User: The target is a DUF1353 domain-containing protein from Gammaproteobacteria.

Target sequence: MPDGDAEVVAEAAADYGRFVGLPAKIALDENGRSAELLEPIGYVATSGVEWPVPAGAWLDGASIPKAFWSVIGGPFEGKYREPSIVHDHYCIVKTQPWRDTHRMFHAAMLCRGVSGFKARVMYYAVYRFGPRWGVPGDIAEAAPAQAAEVADDANADSILRDVEAIRDGALSLHDIEQLADRSADSPAG

Starting minibinder: MLKLIRVLVGDEPGDSFDTFVAALSKVLDPHKMSDKLYENSKKLFGLIFGDAELFEKIYDRMKSQ

Folding the sequences together gives this model.
């Protein structure tokens, strides 16, 4: 049985897909509260799956995700800008499965040169606390913001332990999902 | 914590101390942080950047604003 983590990671390190339409061209509205993508961009995964983002994507609901806001306006612009635009768009439109969307985010970050550790920590965060959709009765999407705020202290120990495990090990995305699921079931420990 | 993780992981530390202070001020309010939130934020920062004492300096600057 091939060890998918070690062998796949070694081969995949050279090929994480590609972006199209870079650099992203973004305009702030008159109020500076919203941003609009002026020309389309997209991400194409190594599988060939395409994740296009059309021009105009961000003004359409007055609910621009705060992660996009952080990327657009700060001195911390960087390798997360385009991956965050694509990821946040698909979290809004929900036209792809939620797990595939979060896994795409991880691959897109690697494609832009984000370190493997930081990409895995960000995947952990969106997998455990990010939105989920497309399943009737999926209460994780309805609960994540409230639960994260209310249980932030209760979650802190498991978050710190899990981030330490991600730092210290060569964890696959599957390993990270299991880690996150176990911690979500027992957040205090 | 998700917003803090996104800031800390989503950006490299800036070229200057003040730009990093500005970025963290968007997601942390130093005047509303409990002792527990402070310690947990410091530990998370230390795990990600390897320098928990840098967080202390950043926090002190944030609080002086």
């Amino acid at each position: 049985m091939p060890d998918g983590d070690a062998e796949v990671v070694a081969e995949a390190a050279a090929d994480y897909g590609r972006f199209v339409g870079l650099p992203a061209k973004i305009a702030l509205d008159e109020n500076g509260r919203s941003a609009e993508l002026l020309e389309p961009i997209g991400y194409v995964a190594t599988s060939g799956v395409e994740w296009p983002v059309p021009a105009g994507a961000w003004l359409d609901g007055a609910s621009i995700p705060k992660a996009f806001w952080s990327v657009i306006g700060g001195p911390f612009e960087g390798k997360y800008r385009e991956p965050s635009i694509v990821h946040d768009h698909y979290c809004i439109v929900k036209t792809q499965p939620w797990r595939d969307t979060h896994r795409m985010f991880h691959a897109a970050m690697l494609c832009r040169g984000v370190s493997g550790f930081k990409a895995r920590v960000m995947y952990y965060a969106v997998y455990r606390f990010g939105p989920r959709w497309g399943v009737p009765g999926d209460i994780a999407e309805a609960a994540p913001a409230q639960a994260a705020e209310v249980a932030d202290d209760a979650n802190a120990d498991s978050i710190l332990r899990d981030v330490e495990a991600i730092r210290d090990g060569a964890l696959s995305l599957h390993d990270i999902e299991q880690l996150a699921d176990r911690s979500a079931d027992s957040p205090a420990g | 914590m998700l917003k803090l993780i996104r800031v800390l992981v989503g950006d490299e530390p800036g070229d200057s101390f003040d730009t990093f202070v500005a970025a963290l001020s968007k997601v942390l309010d130093p005047h509303k942080m409990s002792d527990k939130l402070y310690e947990n934020s410091k530990k998370l920062f230390g795990l990600i950047f390897g320098d928990a004492e840098l967080f202390e300096k950043i926090y002190d600057r944030m609080k002086s604003q």

Model: All structures and binding outcomes here are computed predictions, not measurements.

User: Does the I5Y swap enhance binding to the target?

Model: No, it reduces predicted binding. Ile5, in the binder's first helix, only grazes the target's Val121, Met122, Ala125 and Ile159. With tyrosine, the binder cannot be placed reliably. The larger ring may not fit there.

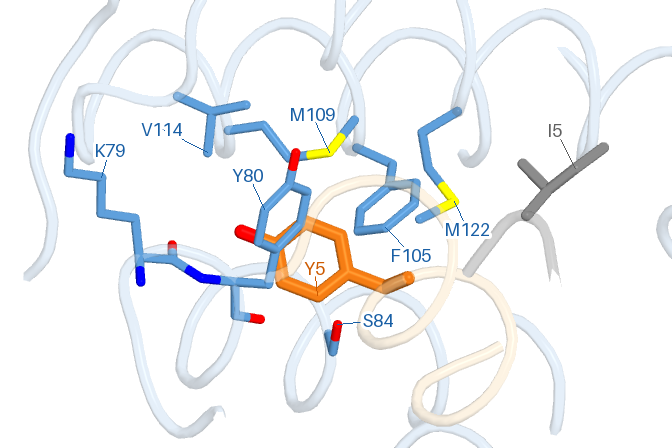
I5Y overlaid on the earlier pose, with the old side chain gray, the new one orange, and target residues including Tyr80 and Met122 blue. Here and below, any dashes link polar atoms that lie close in one sampled model; only those that persist from model to model count as bonds in the text.

User: Had the swap been L47A, would the binder hold on more firmly?

Model: No, far less firmly, by prediction. Leu47, in the binder's third helix, rests against the target's Leu160, Val163 and Glu164. The alanine variant has no dependable docking, probably because a methyl group cannot cover this largely hydrophobic patch.

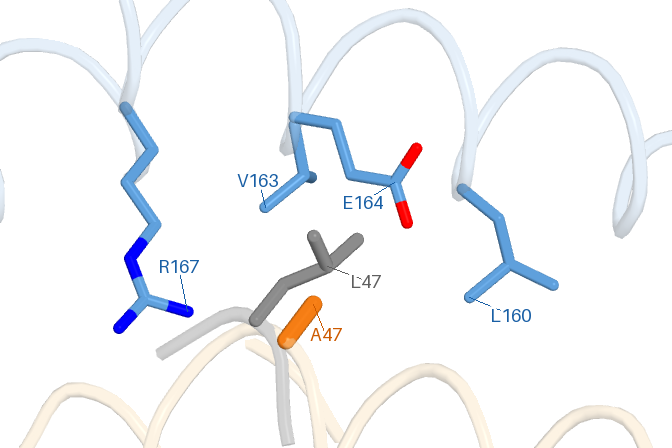
L47A beside target Leu160, Val163, Glu164 and Arg167.

User: Imagine a version differing from the incumbent only by R6M/F20H/L47S. How would its affinity compare?

Model: Predicted affinity is lower. In the incumbent, first-helix Arg6 lies against target Met122, while second-helix Phe20 makes no lasting contact. The variant's placement is uncertain. Trading Leu47 for a small, polar serine is a plausible cause, though this round cannot separate the swaps.

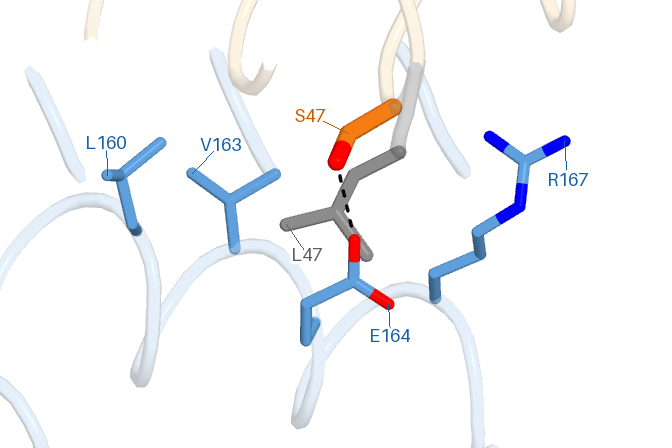
L47S with target Leu160, Val163, Glu164 and Arg167.

User: Assess whether M1S damages binding.

Model: It does; modelled binding suffers, and the start remains the incumbent. The binder's terminal Met1 leans on target Asp152 and Ile159. With serine, no trustworthy arrangement emerges, which suggests that methionine's long, nonpolar reach is useful.

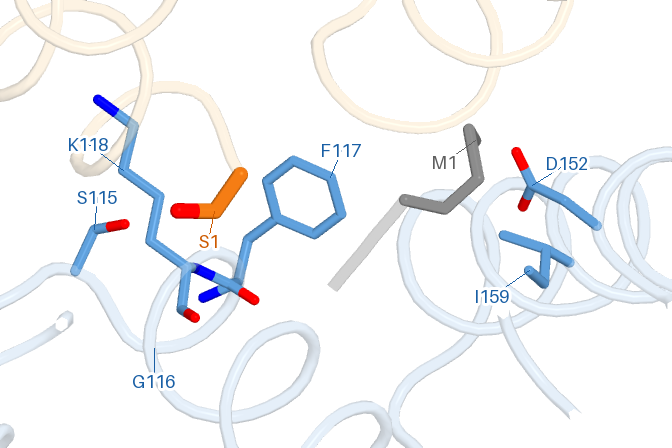
M1S overlaid on the earlier pose, with target residues including Asp152 and Ile159.

User: Does the D11L variant enhance binding?

Model: Yes, it enhances predicted binding and becomes the incumbent. Asp11, in the loop after the binder's first helix, only brushes target Phe76, Tyr80 and Lys118. With leucine the binder shifts, and both its Leu11 and Val9 gain backbone hydrogen bonds to Lys118. The benefit may be indirect, with the loop settling better once the aspartate is gone.

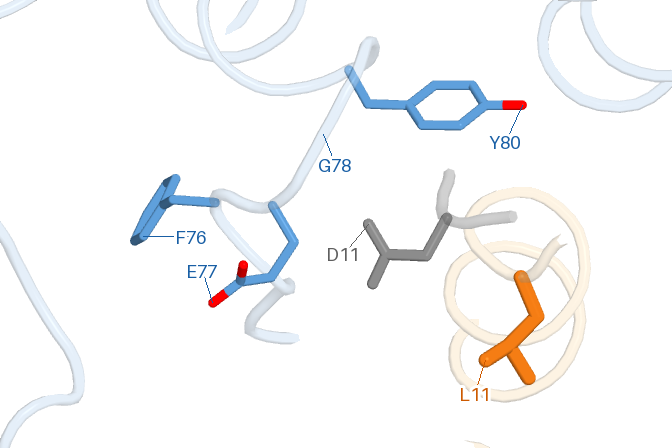
D11L near target Phe76, Glu77, Gly78 and Tyr80.

User: With G10Q/L37Q/N40F, would the binder hold on more firmly?

Model: Yes, more firmly in the prediction, and all three swaps carry forward. In the first helix, Gln10 lies against target Tyr80, which glycine hardly reaches. In the third, Phe40 keeps asparagine's contacts with target Ala156 and Leu160 and adds Ile159, while position 37 makes no lasting contact either way. The binder shifts, so its Ile5 gains target Ala125 and its Leu2 loses target Phe129. An aromatic ring plausibly suits the nonpolar patch, but no swap earns the credit alone.

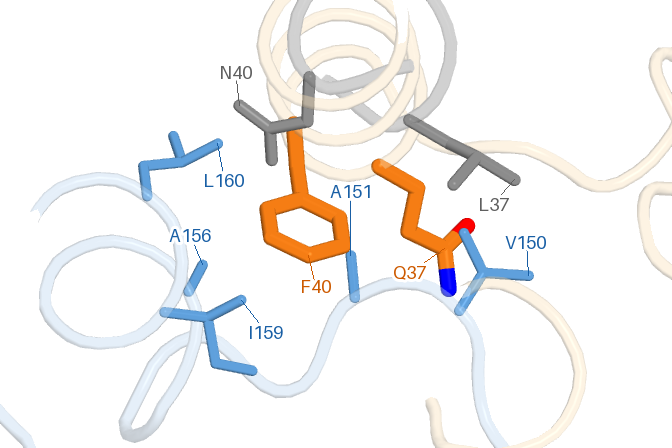
N40F and L37Q, with target residues including Ala156, Ile159 and Leu160.

User: Imagine the incumbent carrying R6F/K43T/L47R. How would its affinity compare?

Model: Expected affinity is much lower. Binder Phe6 keeps target Met122 and adds Ile64 and Ala67, and Thr43 touches target Leu160 as lysine does. Arg47 forms a salt bridge with target Glu164 and hydrogen bonds with Leu160 and Arg167, but loses Val163. Binder Leu2 regains target Phe129, while Ile5 loses Ala125. The new polar bonds may not repay the cost of putting a charge on a hydrophobic patch, though the other swaps could contribute.

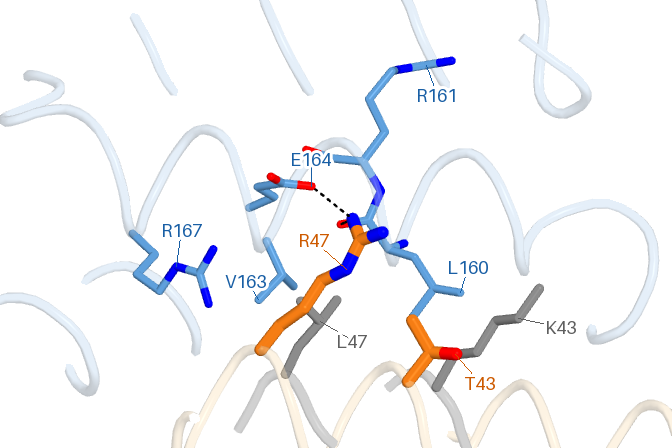
L47R and K43T, with target residues including Leu160, Glu164 and Arg167.

User: Assess whether L2A/L11F/L28T damages binding.

Model: It does; predicted binding suffers badly. Binder position 2 trades target Ala125 for Phe129, Phe11 keeps the backbone bond to target Lys118, and loop position 28 still makes no regular contact. Binder Ile5 gains target Ile159, but Val9 loses its packing against Tyr80 and its backbone bond to Lys118. That loosening around Val9 may explain the drop, without showing which swap causes it.

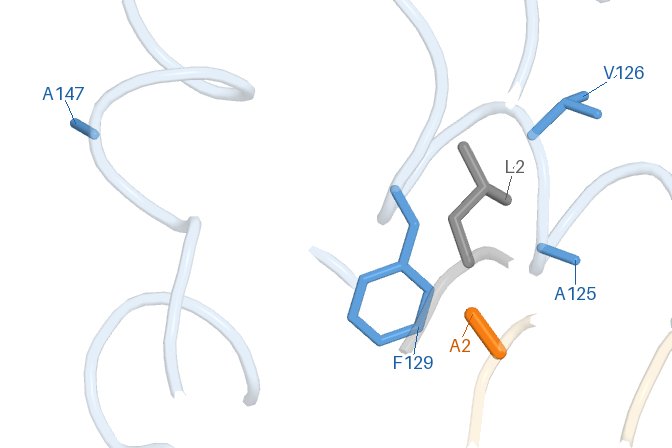
L2A beside target Ala125, Val126, Phe129 and Ala147.

User: Does the R6M/L47V/I48T variant enhance binding?

Model: No, it sharply reduces computed binding. Binder Met6 keeps target Met122 and adds Phe68, while Leu2 and Lys3 pick up target Pro65 and Ala67, respectively. In the third helix, however, Val47 reaches target Arg167 but loses Leu160, and Thr48 only skims target Phe117, where isoleucine sits snugly. Lost hydrophobic packing there may outweigh the gains.

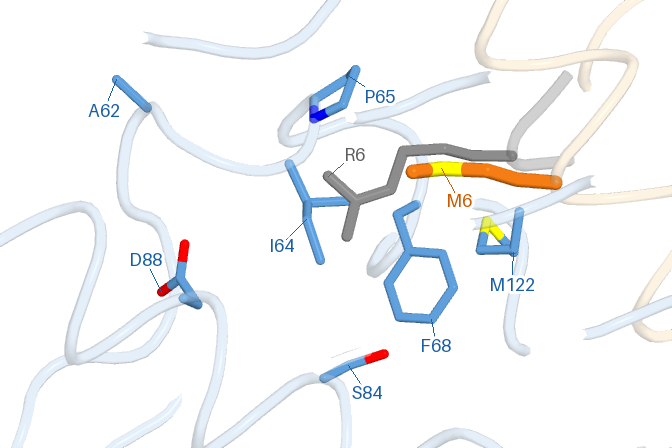
R6M among target residues including Pro65, Phe68 and Met122.

User: Had the swaps been V7N/V9E/E12W, would the binder hold on more firmly?

Model: No, it is predicted to hold far less firmly. Binder Val9 nestles among target Tyr80, Lys118, Val121 and Met122, and glutamate keeps none of these contacts. Replacing Glu12 in the loop removes a salt bridge to target Lys118, and tryptophan merely grazes Val71 and Ile72. Binder position 7 has no stable contact in either design. The binder docks differently, probably because a hydrophobic anchor and a charge pair vanish together.

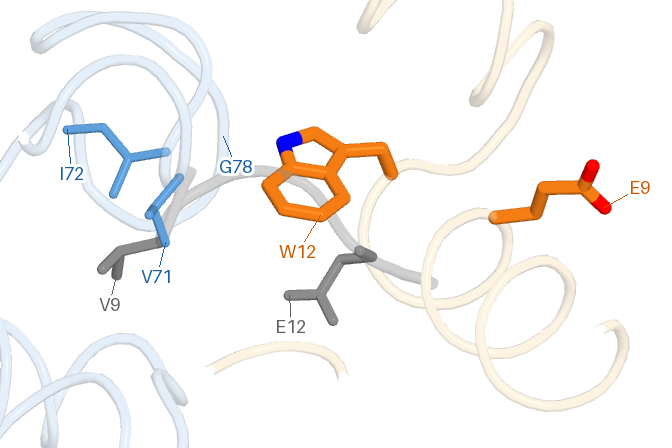
V9E and E12W, with the old binder overlaid on the new pose near target Val71, Ile72 and Gly78.

User: Imagine changing the incumbent only by P13E/F40M/L47T. How would its affinity compare?

Model: Modelled affinity is far lower. Binder loop position 13 just brushes target Lys118 either way. Met40 retains target Ala156 but gives up Ile159 and Leu160, and Thr47 also loses Leu160 while reaching Arg167. Binder Leu2 and Gln10 gain target Phe129 and Met122, respectively, but Val9 loses its backbone bond to Lys118. Reduced cover over Leu160 is a likely contributor.

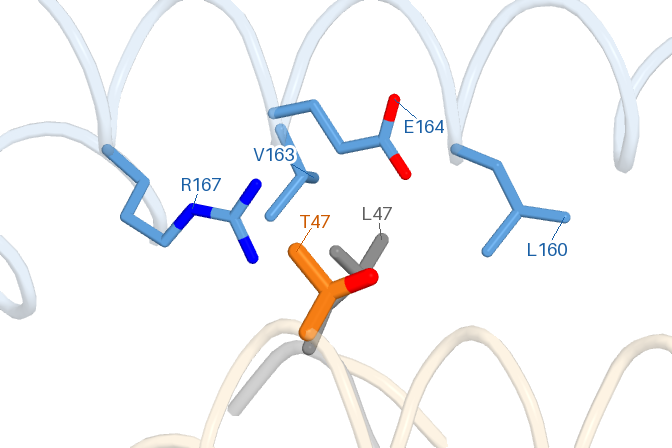
L47T beside target Leu160, Val163, Glu164 and Arg167.

User: Assess whether K26E damages binding.

Model: It doesn't; predicted binding improves, giving a new incumbent. Lys26, in the binder's second helix, scarcely meets target Ser70. Glu26 settles against target Pro65, Lys66 and Ala67 and hydrogen bonds to the backbone of the latter two. A carboxylate can accept bonds from backbone amides, as lysine's side chain cannot, which probably helps. The binder also shifts: Val7 meets target Pro65, Gln10 bonds to the backbone of target Ser63, and Leu11 meets target Phe68.

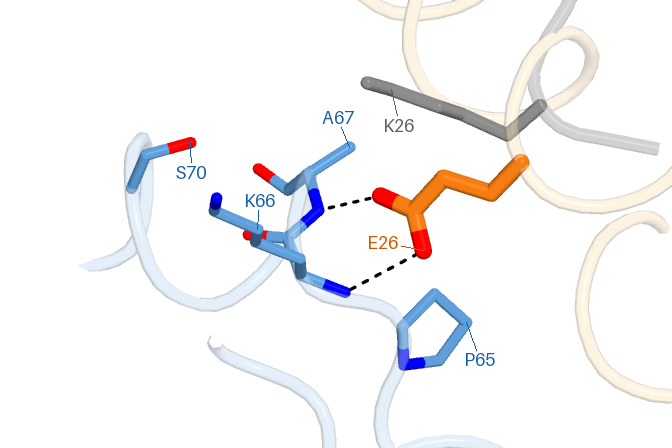
K26E with target Pro65, Lys66, Ala67 and Ser70.

User: Does the M1H/I5V/E26L variant enhance binding?

Model: No, it greatly reduces predicted binding. Binder His1 keeps target Asp152 and Ile159 and hydrogen bonds to the aspartate, but lacks methionine's Phe129 contact and backbone bond to Glu149. Val5 still touches target Ala125. Leu26 rests on target Ala67 and Val71 and cannot make glutamate's hydrogen bonds. The links from binder Val7 to Pro65 and Gln10 to Ser63 also disappear. Undoing much of the previous round's gain probably matters, though no swap is isolated.

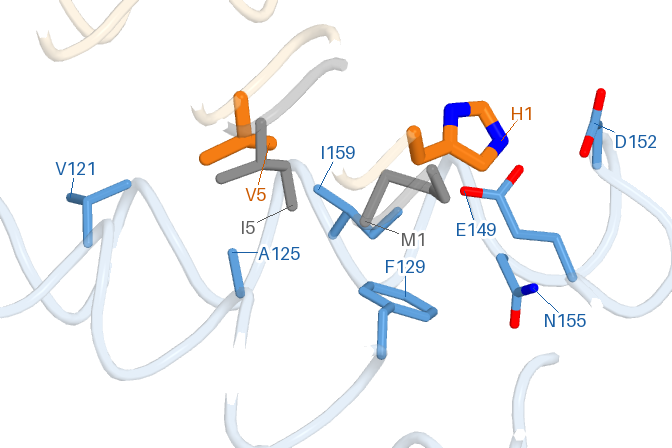
M1H and I5V, with target residues including Ala125, Phe129, Asp152 and Ile159.

User: With Q10S, would the binder hold on more firmly?

Model: No, about as firmly as before in the prediction, so Gln10 stays. Serine keeps contact with target Phe68 and Tyr80 but loses the bond to Ser63. Binder Glu12 gains a salt bridge to target Lys79, while Leu11 and Ala23 lose target Phe68 and Glu26 loses target Pro65. These changes may offset one another, and the Ser63 bond appears dispensable.

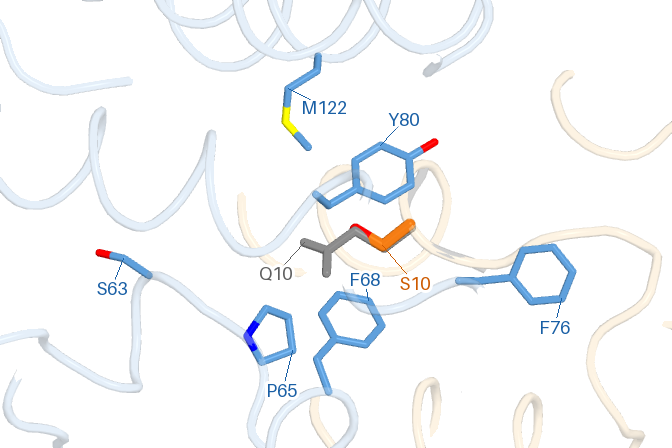
Q10S among target residues including Ser63, Phe68 and Tyr80.

User: Imagine a version differing only by L2Y. How would its affinity compare?

Model: Predicted affinity is roughly unchanged, so Leu2 stays. In the binder's first helix, both residues lie against target Ala125, Val126 and Phe129, and tyrosine also reaches Gly130. This spot seems to accommodate a ring without rewarding it.

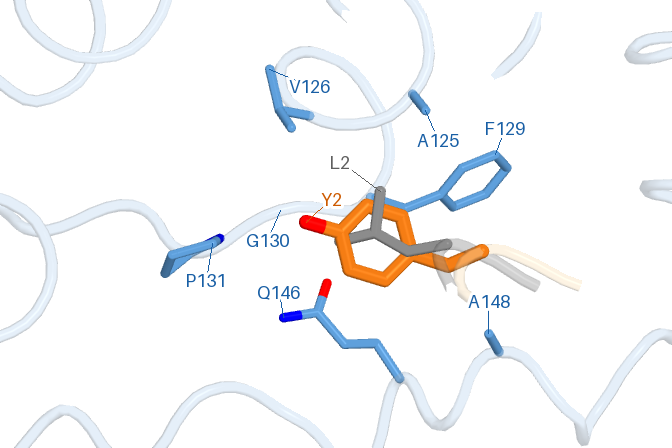
L2Y with target residues including Ala125, Val126, Phe129 and Gly130.

User: Which design ranks best overall?

Model: The one carrying G10Q/D11L/K26E/L37Q/N40F. It is predicted to bind far better than the start, with a confidently modelled interface.

Its sequence: MLKLIRVLVQLEPGDSFDTFVAALSEVLDPHKMSDKQYEFSKKLFGLIFGDAELFEKIYDRMKSQ

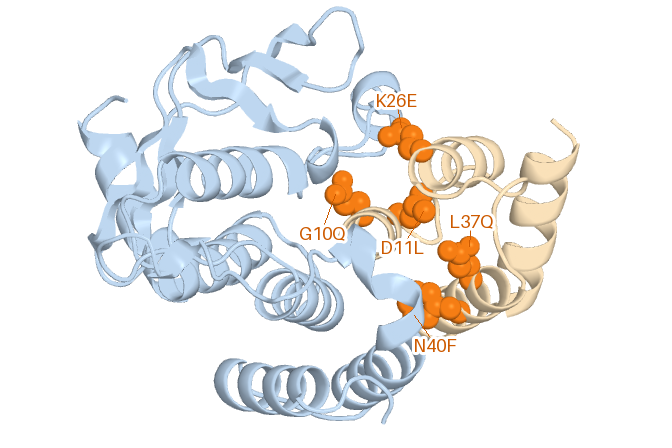
The whole final complex, with the target pale blue, the binder pale orange, and side chains that differ from the start as orange spheres.

User: What does this target want from a binder?

Model: The predictions favor substantial hydrophobic side chains against the target helix bearing Ala156, Ile159, Leu160 and Val163. Binder Leu47 is the clearest case. Phe40 has support only from combined swaps, as does Ile48 against target Phe117, and Leu44 makes contact but is untested.

At the binder's other end, they favor Met1's long side chain, an aliphatic Ile5, and nonpolar Val9 against target Tyr80, Val121 and Met122. Around target Lys118, they prefer leucine to aspartate at binder position 11, with acidic Glu12 supplying a salt bridge. Binder position 26 does best with glutamate, accepting hydrogen bonds from the backbone of target Lys66 and Ala67. Binder position 2 tolerates tyrosine, and position 10 serine.

The predictions argue against shrinking binder Leu47, serine at position 1 and tyrosine at position 5. With less certainty, because the swaps come in groups, they also disfavor polar or charged residues at positions 9, 47 and 48.